# Nanobody substitutions at the interface with a YCII-related domain

The target is a YCII-related domain-containing protein from Hyphomicrobiales, possibly a single domain of it: MITYFVVQSFTLGSRGAFIADDPVPATGAEHARRLAEKLAANKAGVIAFSRSGDQATGEFEDATVLFISGDLPTEVEEAIAA

The starting binder is a 119-residue nanobody (VHH): EVQLVESGGGLVQPGGSLRLSCAASGRTLILGTMGWFRQAPGQEREFVALINLPIGTTDYSDSAKGRFTISRDNAKNTVYLQMNSLKPEDTGVYFCAADNAFRSGYDYWGQGTQVTVSS

Backbone model:
Amino acid sequence: MITYFVVQSFTLGSRGAFIADDPVPATGAEHARRLAEKLAANKAGVIAFSRSGDQATGEFEDATVLFISGDLPTEVEEAIAA
Amino acid sequence: EVQLVESGGGLVQPGGSLRLSCAASGRTLILGTMGWFRQAPGQEREFVALINLPIGTTDYSDSAKGRFTISRDNAKNTVYLQMNSLKPEDTGVYFCAADNAFRSGYDYWGQGTQVTVSS
Repeated sequence: MITYFVVQSFTLGSRGAFIADDPVPATGAEHARRLAEKLAANKAGVIAFSRSGDQATGEFEDATVLFISGDLPTEVEEAIAA
Repeated sequence: EVQLVESGGGLVQPGGSLRLSCAASGRTLILGTMGWFRQAPGQEREFVALINLPIGTTDYSDSAKGRFTISRDNAKNTVYLQMNSLKPEDTGVYFCAADNAFRSGYDYWGQGTQVTVSS
């Protein structure tokens, strides 16, 4: 089992479409939340999450959402709602 | 909706190499996991390799370690499996799979590409 933490932010482009920034790995849940809070000040939207998975089978559990701020692209919102 | 199309399979001699490609379309898969699975006739589908798309880390089954390498292009739309030192037991249909990042299970599967390792 492995667990990883990611912060993904989005910027609005000149036509109002979301542009995904490079994702940022974090060392833990609190680090991810703090980084996401910092990014939220200057980004259209931010999500921090973690995932745990089994390296032997390649199967991952549902992501745990750690922080959301602002607006997210529709495809990201749909993935979370599922 | 995501569509996955595998390519690069074929017939190769033992010890040979092949490079499989998985092209993704429909939407960008920036947050999830993509992987390769394989299935030989009469056997269950088994895990081969995965790549975590946001952070780029990779993992391999015991049978793939040291011989196979999973990678991703800069456009983030194509995932590759470089297979070296191929053995007859690597024969099977290789499937590309992807998840939606937030739900367990691989929801998206390609149709598969045949790999045959035979002398």

The site spans target strands bearing Tyr4, Val6, Phe49 and Arg51, a helical stretch from Glu75 to Ile80, and a loop from Gln55 to Ala63. The binder's CDR3 reaches all three, CDR1 lies by Glu75 and Val76, and CDR2 meets Tyr4, Val6 and Gln55. Residues are numbered sequentially along each chain, without an antibody numbering scheme.

All structures are computed, and each change in binding is a model's assessment of the predicted interface rather than a measurement. Every mutant is built on, and compared with, the working design, meaning the best one so far. Substitutions are always in the binder.

## The CDR1 and CDR2 flanks

Ile30→Leu/Leu50→Asp decreases predicted affinity. In CDR1, Ile30 only grazes the target and Leu30 makes no lasting contact. In CDR2, Leu50 rests against target Gly58, whereas Asp50 does not. The pose shifts, and the binder's framework Phe47 leaves the target loop at Ala56 to Gly58. A carboxylate may suit this spot poorly, although the two substitutions are not separated.

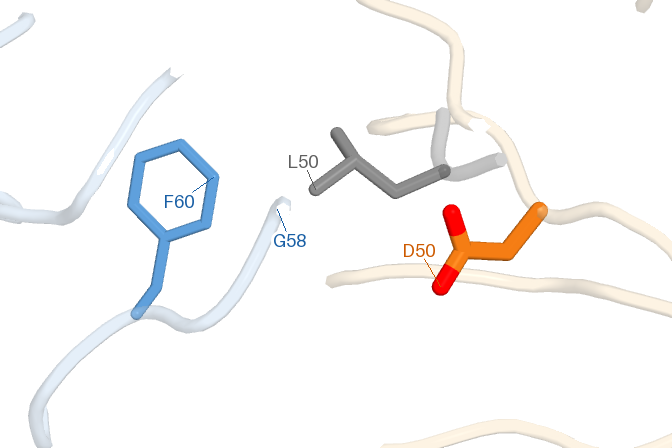
Leu50→Asp near target Gly58 and Phe60, with the old side chain gray, the new one orange and target residues blue. In every panel, a dashed line is a polar contact in that particular model; a bond that most other predictions lack is treated as absent in the text.

With Ile30→Met, predicted binding is essentially unchanged, and the starting design stays. Methionine gives up isoleucine's marginal contact with target Gln8, Phe10 and Ala20, which suggests that this contact contributes little.

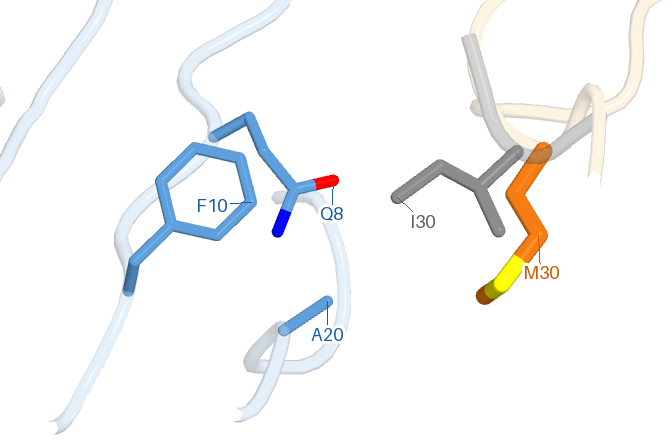
Ile30→Met beside target Gln8, Phe10 and Ala20.

## CDR3 and CDR1 around the target helix

The modelled interface deteriorates in the CDR3 mutant Asp99→Glu/Phe102→Arg. Glu99 preserves the salt bridge to target Arg51. Phe102, however, sits among target Ile47, Phe49, Ala63, Val65, Ala79 and Ile80, with a backbone hydrogen bond to Ala63. Arg102 retains only the Ala79 contact, and the pose shifts. Placing a charge in this nonpolar pocket is the likelier cause.

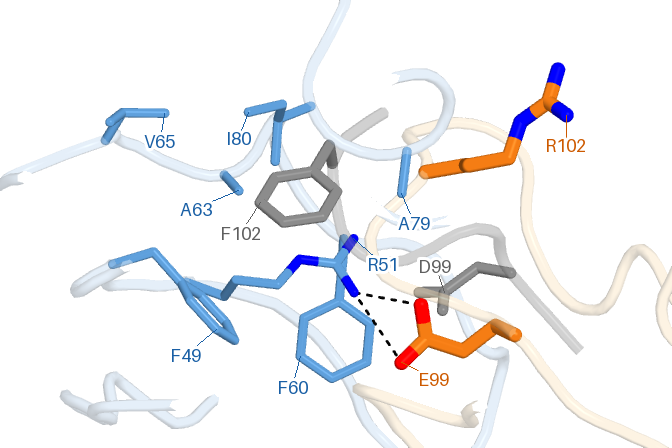
Asp99→Glu/Phe102→Arg with target Phe49, Arg51, Ala63, Ala79 and Ile80.

Leu29→Tyr/Asn100→His increases predicted affinity and becomes the working design. Leu29 has no persistent partner, but Tyr29 lies against target Phe10, Ala20, Pro73 and Val76 and hydrogen-bonds to Glu75, a setting suited to a ring with a polar tip. His100 trades asparagine's contact with target Ala79 for a backbone hydrogen bond to Arg51. The binder's Arg27 also gains a salt bridge to target Glu75. Either substitution may contribute.

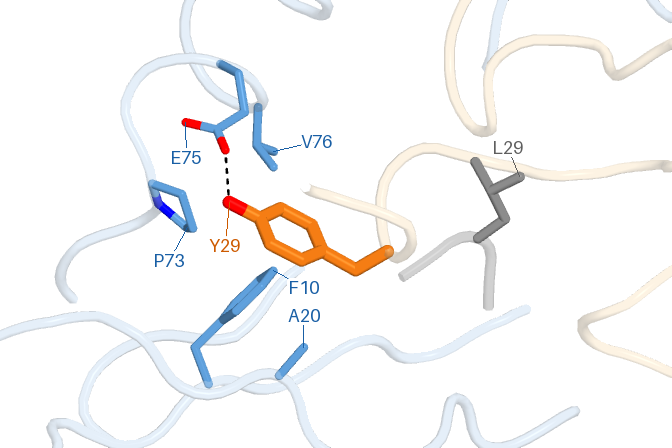
Leu29→Tyr with target Phe10, Ala20, Pro73, Glu75 and Val76, the old binder laid onto the new pose.

Predicted binding is far weaker with Phe102→Lys. The model cannot place this mutant reliably, so no new contacts can be described. As with arginine, the likely problem is a charged group where phenylalanine fills the hydrophobic pocket around target Ile47, Phe49 and Ile80.

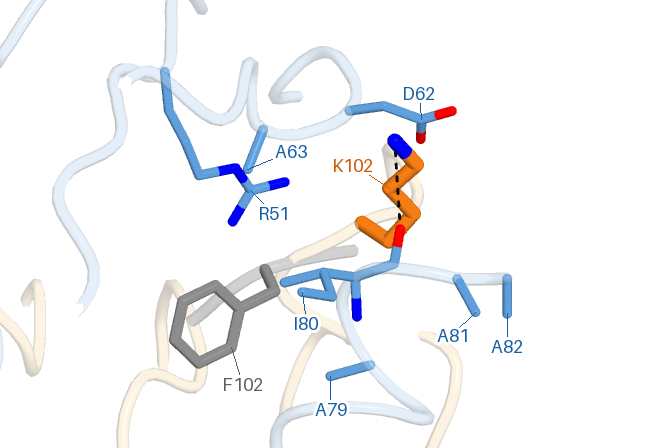
Phe102→Lys near target Ala63, Ala79 and Ile80.

Tyr29→His lowers predicted affinity. Histidine still hydrogen-bonds to target Glu75 and touches Ala20, but loses Phe10, Pro73 and Val76. The hydrogen bond alone appears insufficient, and the broader, less polar tyrosine ring probably accounts for the difference.

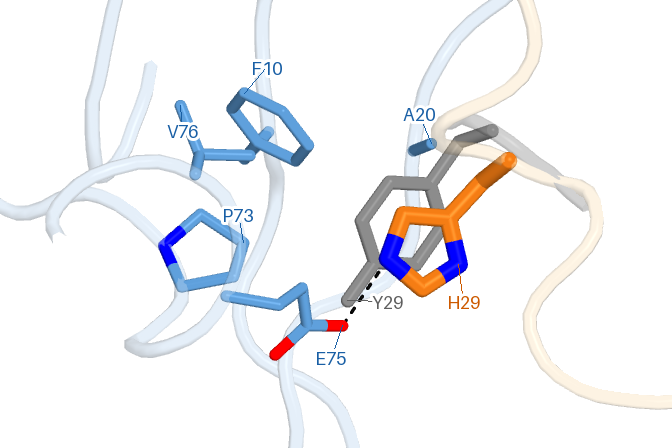
Tyr29→His with target Phe10, Ala20, Pro73, Glu75 and Val76.

For Tyr29→Leu/Tyr106→Phe, predicted binding is weaker, so Tyr29 stays. Leu29 loses tyrosine's hold on the target, and the salt bridge from the binder's Arg27 to target Glu75 disappears. At CDR3 position 106, both rings merely skim target Thr57 and Gly58, which points to position 29 as the main cause.

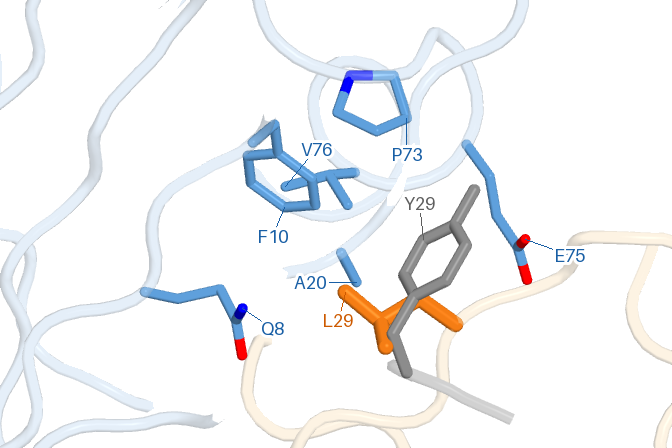
Tyr29→Leu near target Phe10, Ala20, Pro73, Glu75 and Val76.

## The long target loop and the strand surface

Thr58→Val/Tyr106→Phe leaves the modelled interface about as good as before and is not carried forward. Binder position 58, in CDR2, only brushes target Gln55 with either side chain, while Phe106 settles against target Gly58. Neither hydroxyl seems necessary in this background.

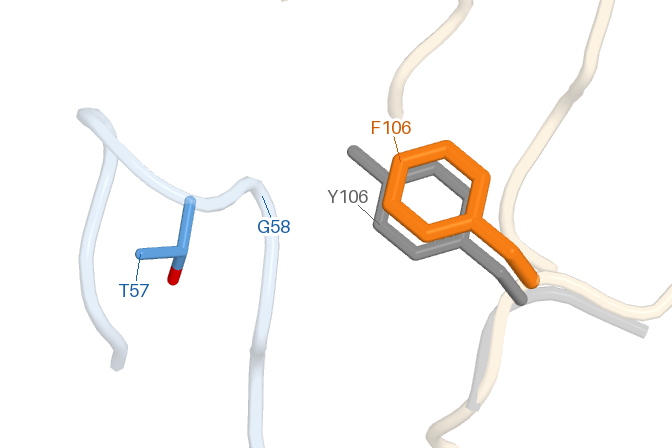
Tyr106→Phe beside target Thr57 and Gly58.

Predicted affinity holds steady with Ile30→Phe/Thr57→Ser, and the working design is kept. The binder's Ile30 and Thr57 have only glancing contacts, with target Glu75 and Gln55 respectively, and neither replacement finds a stable partner. Both positions appear peripheral, and gains and losses elsewhere seem to cancel.

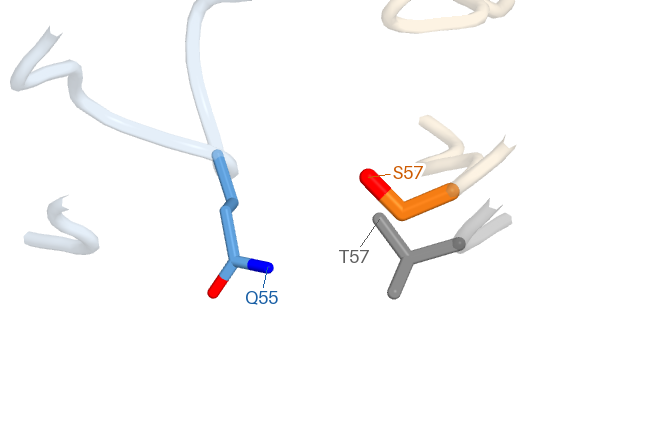
Binder Thr57→Ser near target Gln55.

Pro54→Leu strengthens predicted binding and is adopted. In CDR2, leucine keeps proline's contacts with target Val6 and Pro23 and extends to Tyr4 and Phe49, while the binder's neighbouring Ile55 gains contact with target Pro25. The longer side chain plausibly covers more of this hydrophobic strand surface.

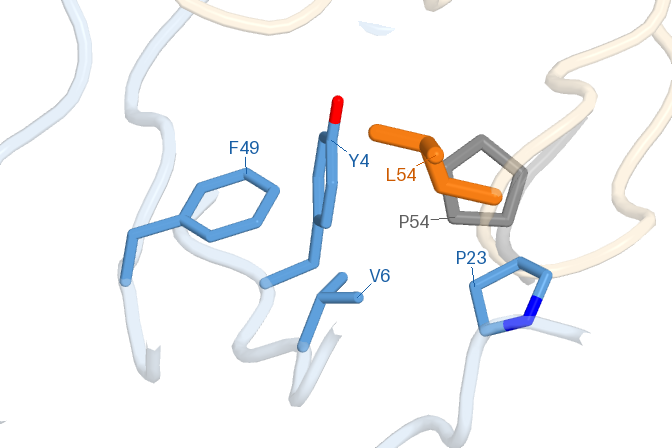
Pro54→Leu with target Tyr4, Val6, Pro23 and Phe49.

The modelled interface deteriorates sharply with Tyr29→Leu/Ser104→Pro. Of tyrosine's partners, Leu29 touches only target Glu75. In CDR3, Pro104 lies against target Glu61 and Asp62 but lacks serine's backbone hydrogen bond to Asp62, consistent with proline having no amide hydrogen. The binder's Arg103 also loses its salt bridge to that aspartate. The drop exceeds that of the earlier Leu29 mutant, so proline probably adds a cost of its own.

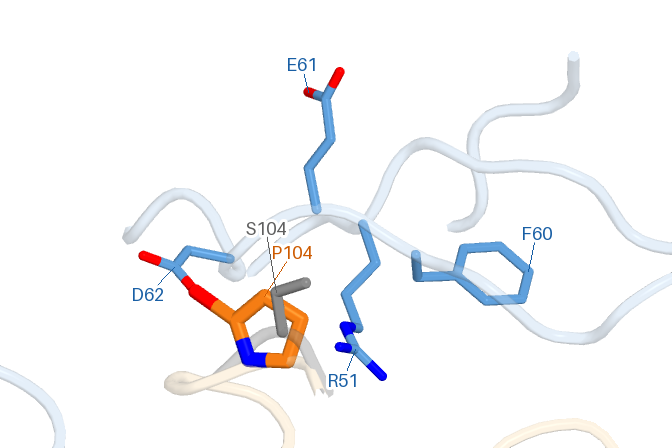
Ser104→Pro with target Arg51, Phe60, Glu61 and Asp62.

Tyr106→Trp has no appreciable effect on predicted affinity, and tyrosine is retained. The indole rests on target Gly58 and hydrogen-bonds to the backbone of target Thr57, where tyrosine makes only light contact. The binder's Arg103 loses its salt bridge to target Asp62, perhaps offsetting this gain.

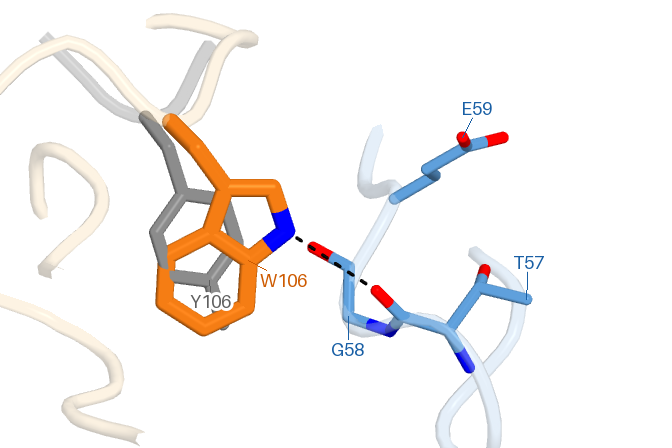
Tyr106→Trp beside target Thr57, Gly58 and Glu59.

Ile55→Glu/Ser104→Arg gives weaker predicted binding. Glu55 still meets target Tyr4 and Pro25, and Arg104 keeps the contact with target Glu61 and the backbone hydrogen bond to Asp62. The contacts therefore do not explain the result, though a carboxylate against tyrosine and proline rings may be unfavorable.

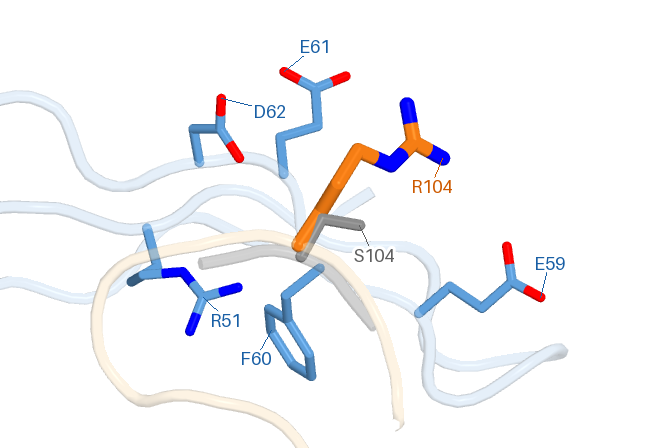
Ser104→Arg near target Glu59, Phe60, Glu61 and Asp62.

## CDR3 between the target strands and loop

The modelled interface improves with Thr33→Ile/Phe102→Leu, which becomes the working design. In CDR1, Ile33 reaches target Phe60, whereas threonine has no consistent contact. Leu102 keeps target Ile47, Phe49, Ala63 and Ala79 and the backbone hydrogen bond to Ala63, but loses Val76 and Ile80. The binder's Phe47 also gains contact with target Ala56 to Gly58. The pocket evidently accepts an aliphatic side chain, although the gain cannot be assigned to either substitution.

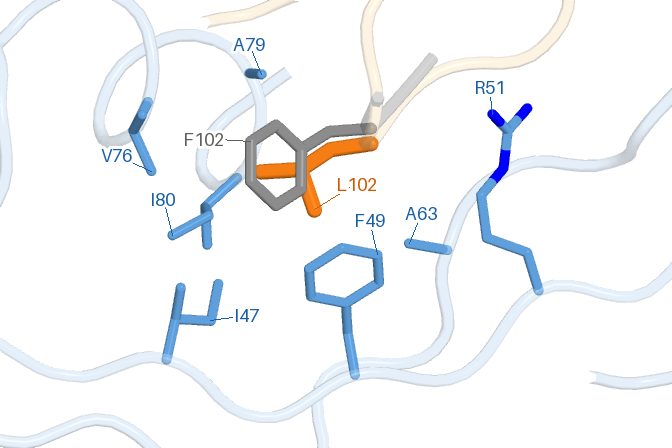
Phe102→Leu among target Ile47, Phe49, Ala63, Val76, Ala79 and Ile80.

Made alone on this design, Tyr106→Phe decreases predicted affinity. Tyrosine now hydrogen-bonds to the backbone of target Gly58, and phenylalanine keeps only the packing. The binder's Phe47 and Leu50 also lose contacts with that loop. The hydroxyl seems to matter once it has a partner, which would explain why its removal was tolerated alongside Thr58→Val.

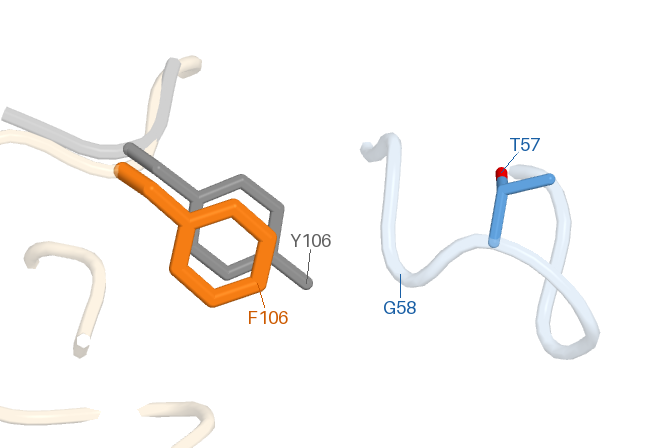
Tyr106→Phe next to target Thr57 and Gly58.

Predicted binding is stronger with Ala101→Met, and the substitution is carried forward. Methionine preserves alanine's backbone hydrogen bond to target Arg51 and adds contacts with Phe49 and Val76. The binder's Leu102 also reaches target Ile80. The flexible, nonpolar chain probably fills space between strand and helix that alanine leaves open.

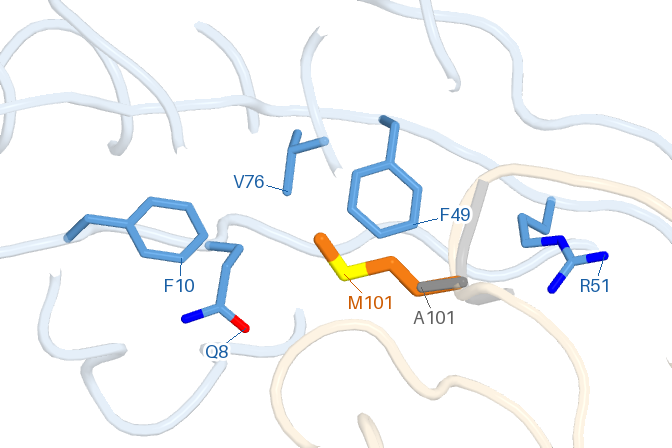
Ala101→Met with target Phe49, Arg51 and Val76.

Tyr106→Thr causes a large decrease in predicted affinity. Threonine loses both the packing and the backbone hydrogen bond at target Gly58, probably because it is too short to reach. Since phenylalanine costs less and tryptophan was tolerated earlier, a large ring appears to be the main requirement.

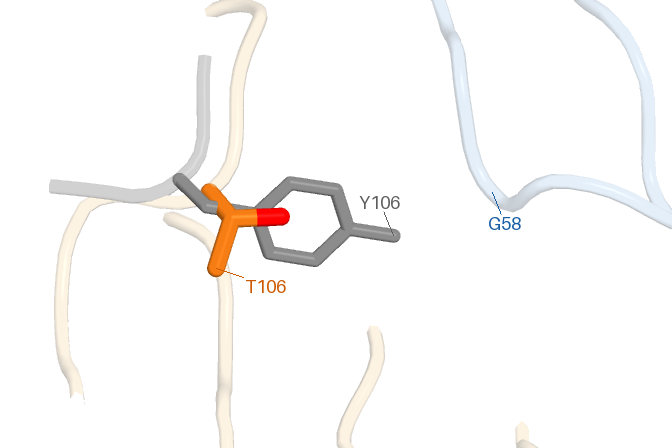
Tyr106→Thr near target Gly58.

With Ile33→Val/His100→Phe, the modelled interface deteriorates. Val33 still touches target Phe60. Phe100 keeps the contact with target Ala79 and the backbone hydrogen bond to Arg51, but cannot reproduce histidine's hydrogen bond to the Glu75 backbone. The binder's Tyr29 also loses its bond to target Glu75. These polar losses may explain the result, though the smaller valine could contribute.

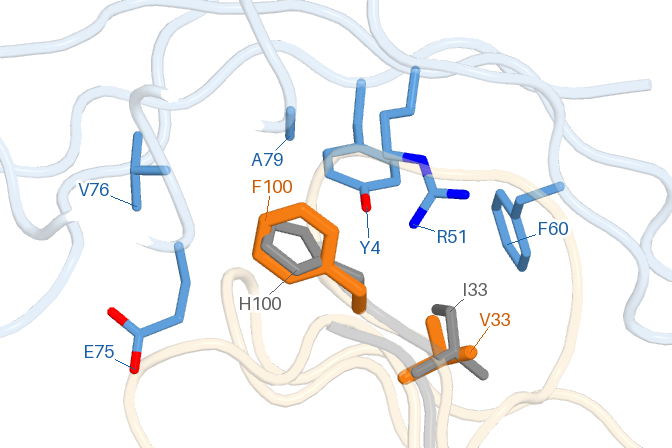
Ile33→Val/His100→Phe with target Arg51, Phe60, Glu75 and Ala79.

Met101→Asp makes predicted binding much weaker, and methionine stays. Aspartate holds no stable contact, losing target Phe49, Val76 and the backbone hydrogen bond to Arg51. The binder's His100 also detaches from the target helix. Because even alanine keeps the Arg51 bond, the likely cause is a charge in nonpolar surroundings rather than reduced size alone.

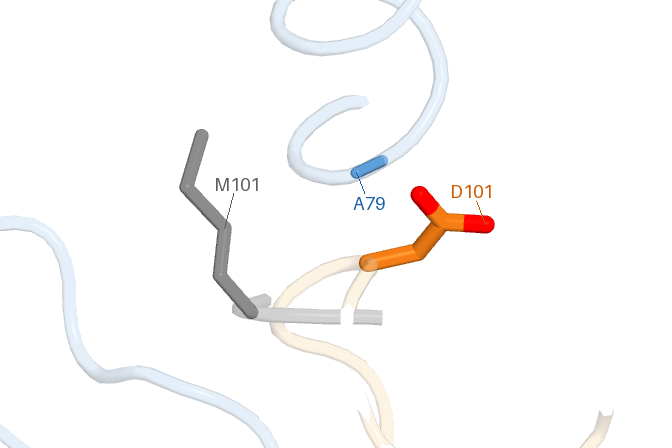
Met101→Asp near target Ala79, the old binder laid onto the new pose.

## The complex as a whole

The best design overall is Leu29→Tyr/Thr33→Ile/Pro54→Leu/Asn100→His/Ala101→Met/Phe102→Leu. Its predicted binding is far stronger than that of the starting nanobody, and its interface is modelled with confidence.

Its sequence is: EVQLVESGGGLVQPGGSLRLSCAASGRTYILGIMGWFRQAPGQEREFVALINLLIGTTDYSDSAKGRFTISRDNAKNTVYLQMNSLKPEDTGVYFCAADHMLRSGYDYWGQGTQVTVSS

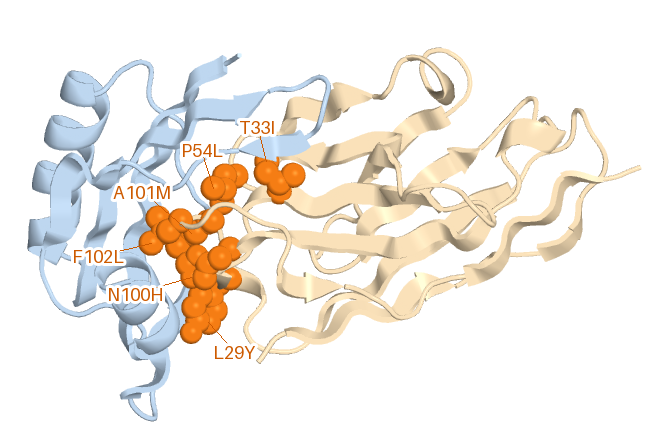
The whole final complex, with the target pale blue, the binder pale orange and side chains that differ from the start as orange spheres.

## What the target wants from a binder

The predictions favor nonpolar side chains over the hydrophobic surface around target Phe49. Methionine at binder position 101 spans target Phe49 and Val76, leucine or phenylalanine at 102 occupies the pocket by target Ile47, Ala63 and Ile80, and leucine at 54 covers target Val6 and Pro23. The binder's Ile55 and Ile33 extend this coverage to target Pro25 and Phe60, although neither is tested alone.

At the edges, the models favor rings that can also donate a hydrogen bond: the binder's Tyr29 by target Phe10 and Glu75, Tyr106 against target Gly58 and, less certainly, His100 by the Glu75 backbone. Charges are accommodated where they have partners, as with binder Arg27, Lys76, Asp99 and Arg103, which pair with target Glu75, Asp22, Arg51 and Asp62 respectively. Binder positions 30, 57 and 58 appear to matter little.

The predictions argue most clearly against charge at binder positions 101 and 102, histidine or leucine at 29, and a short side chain at 106. On the weaker evidence of paired substitutions, they also disfavor acidic residues at 50 and 55, and proline at 104, where the backbone otherwise hydrogen-bonds to target Asp62.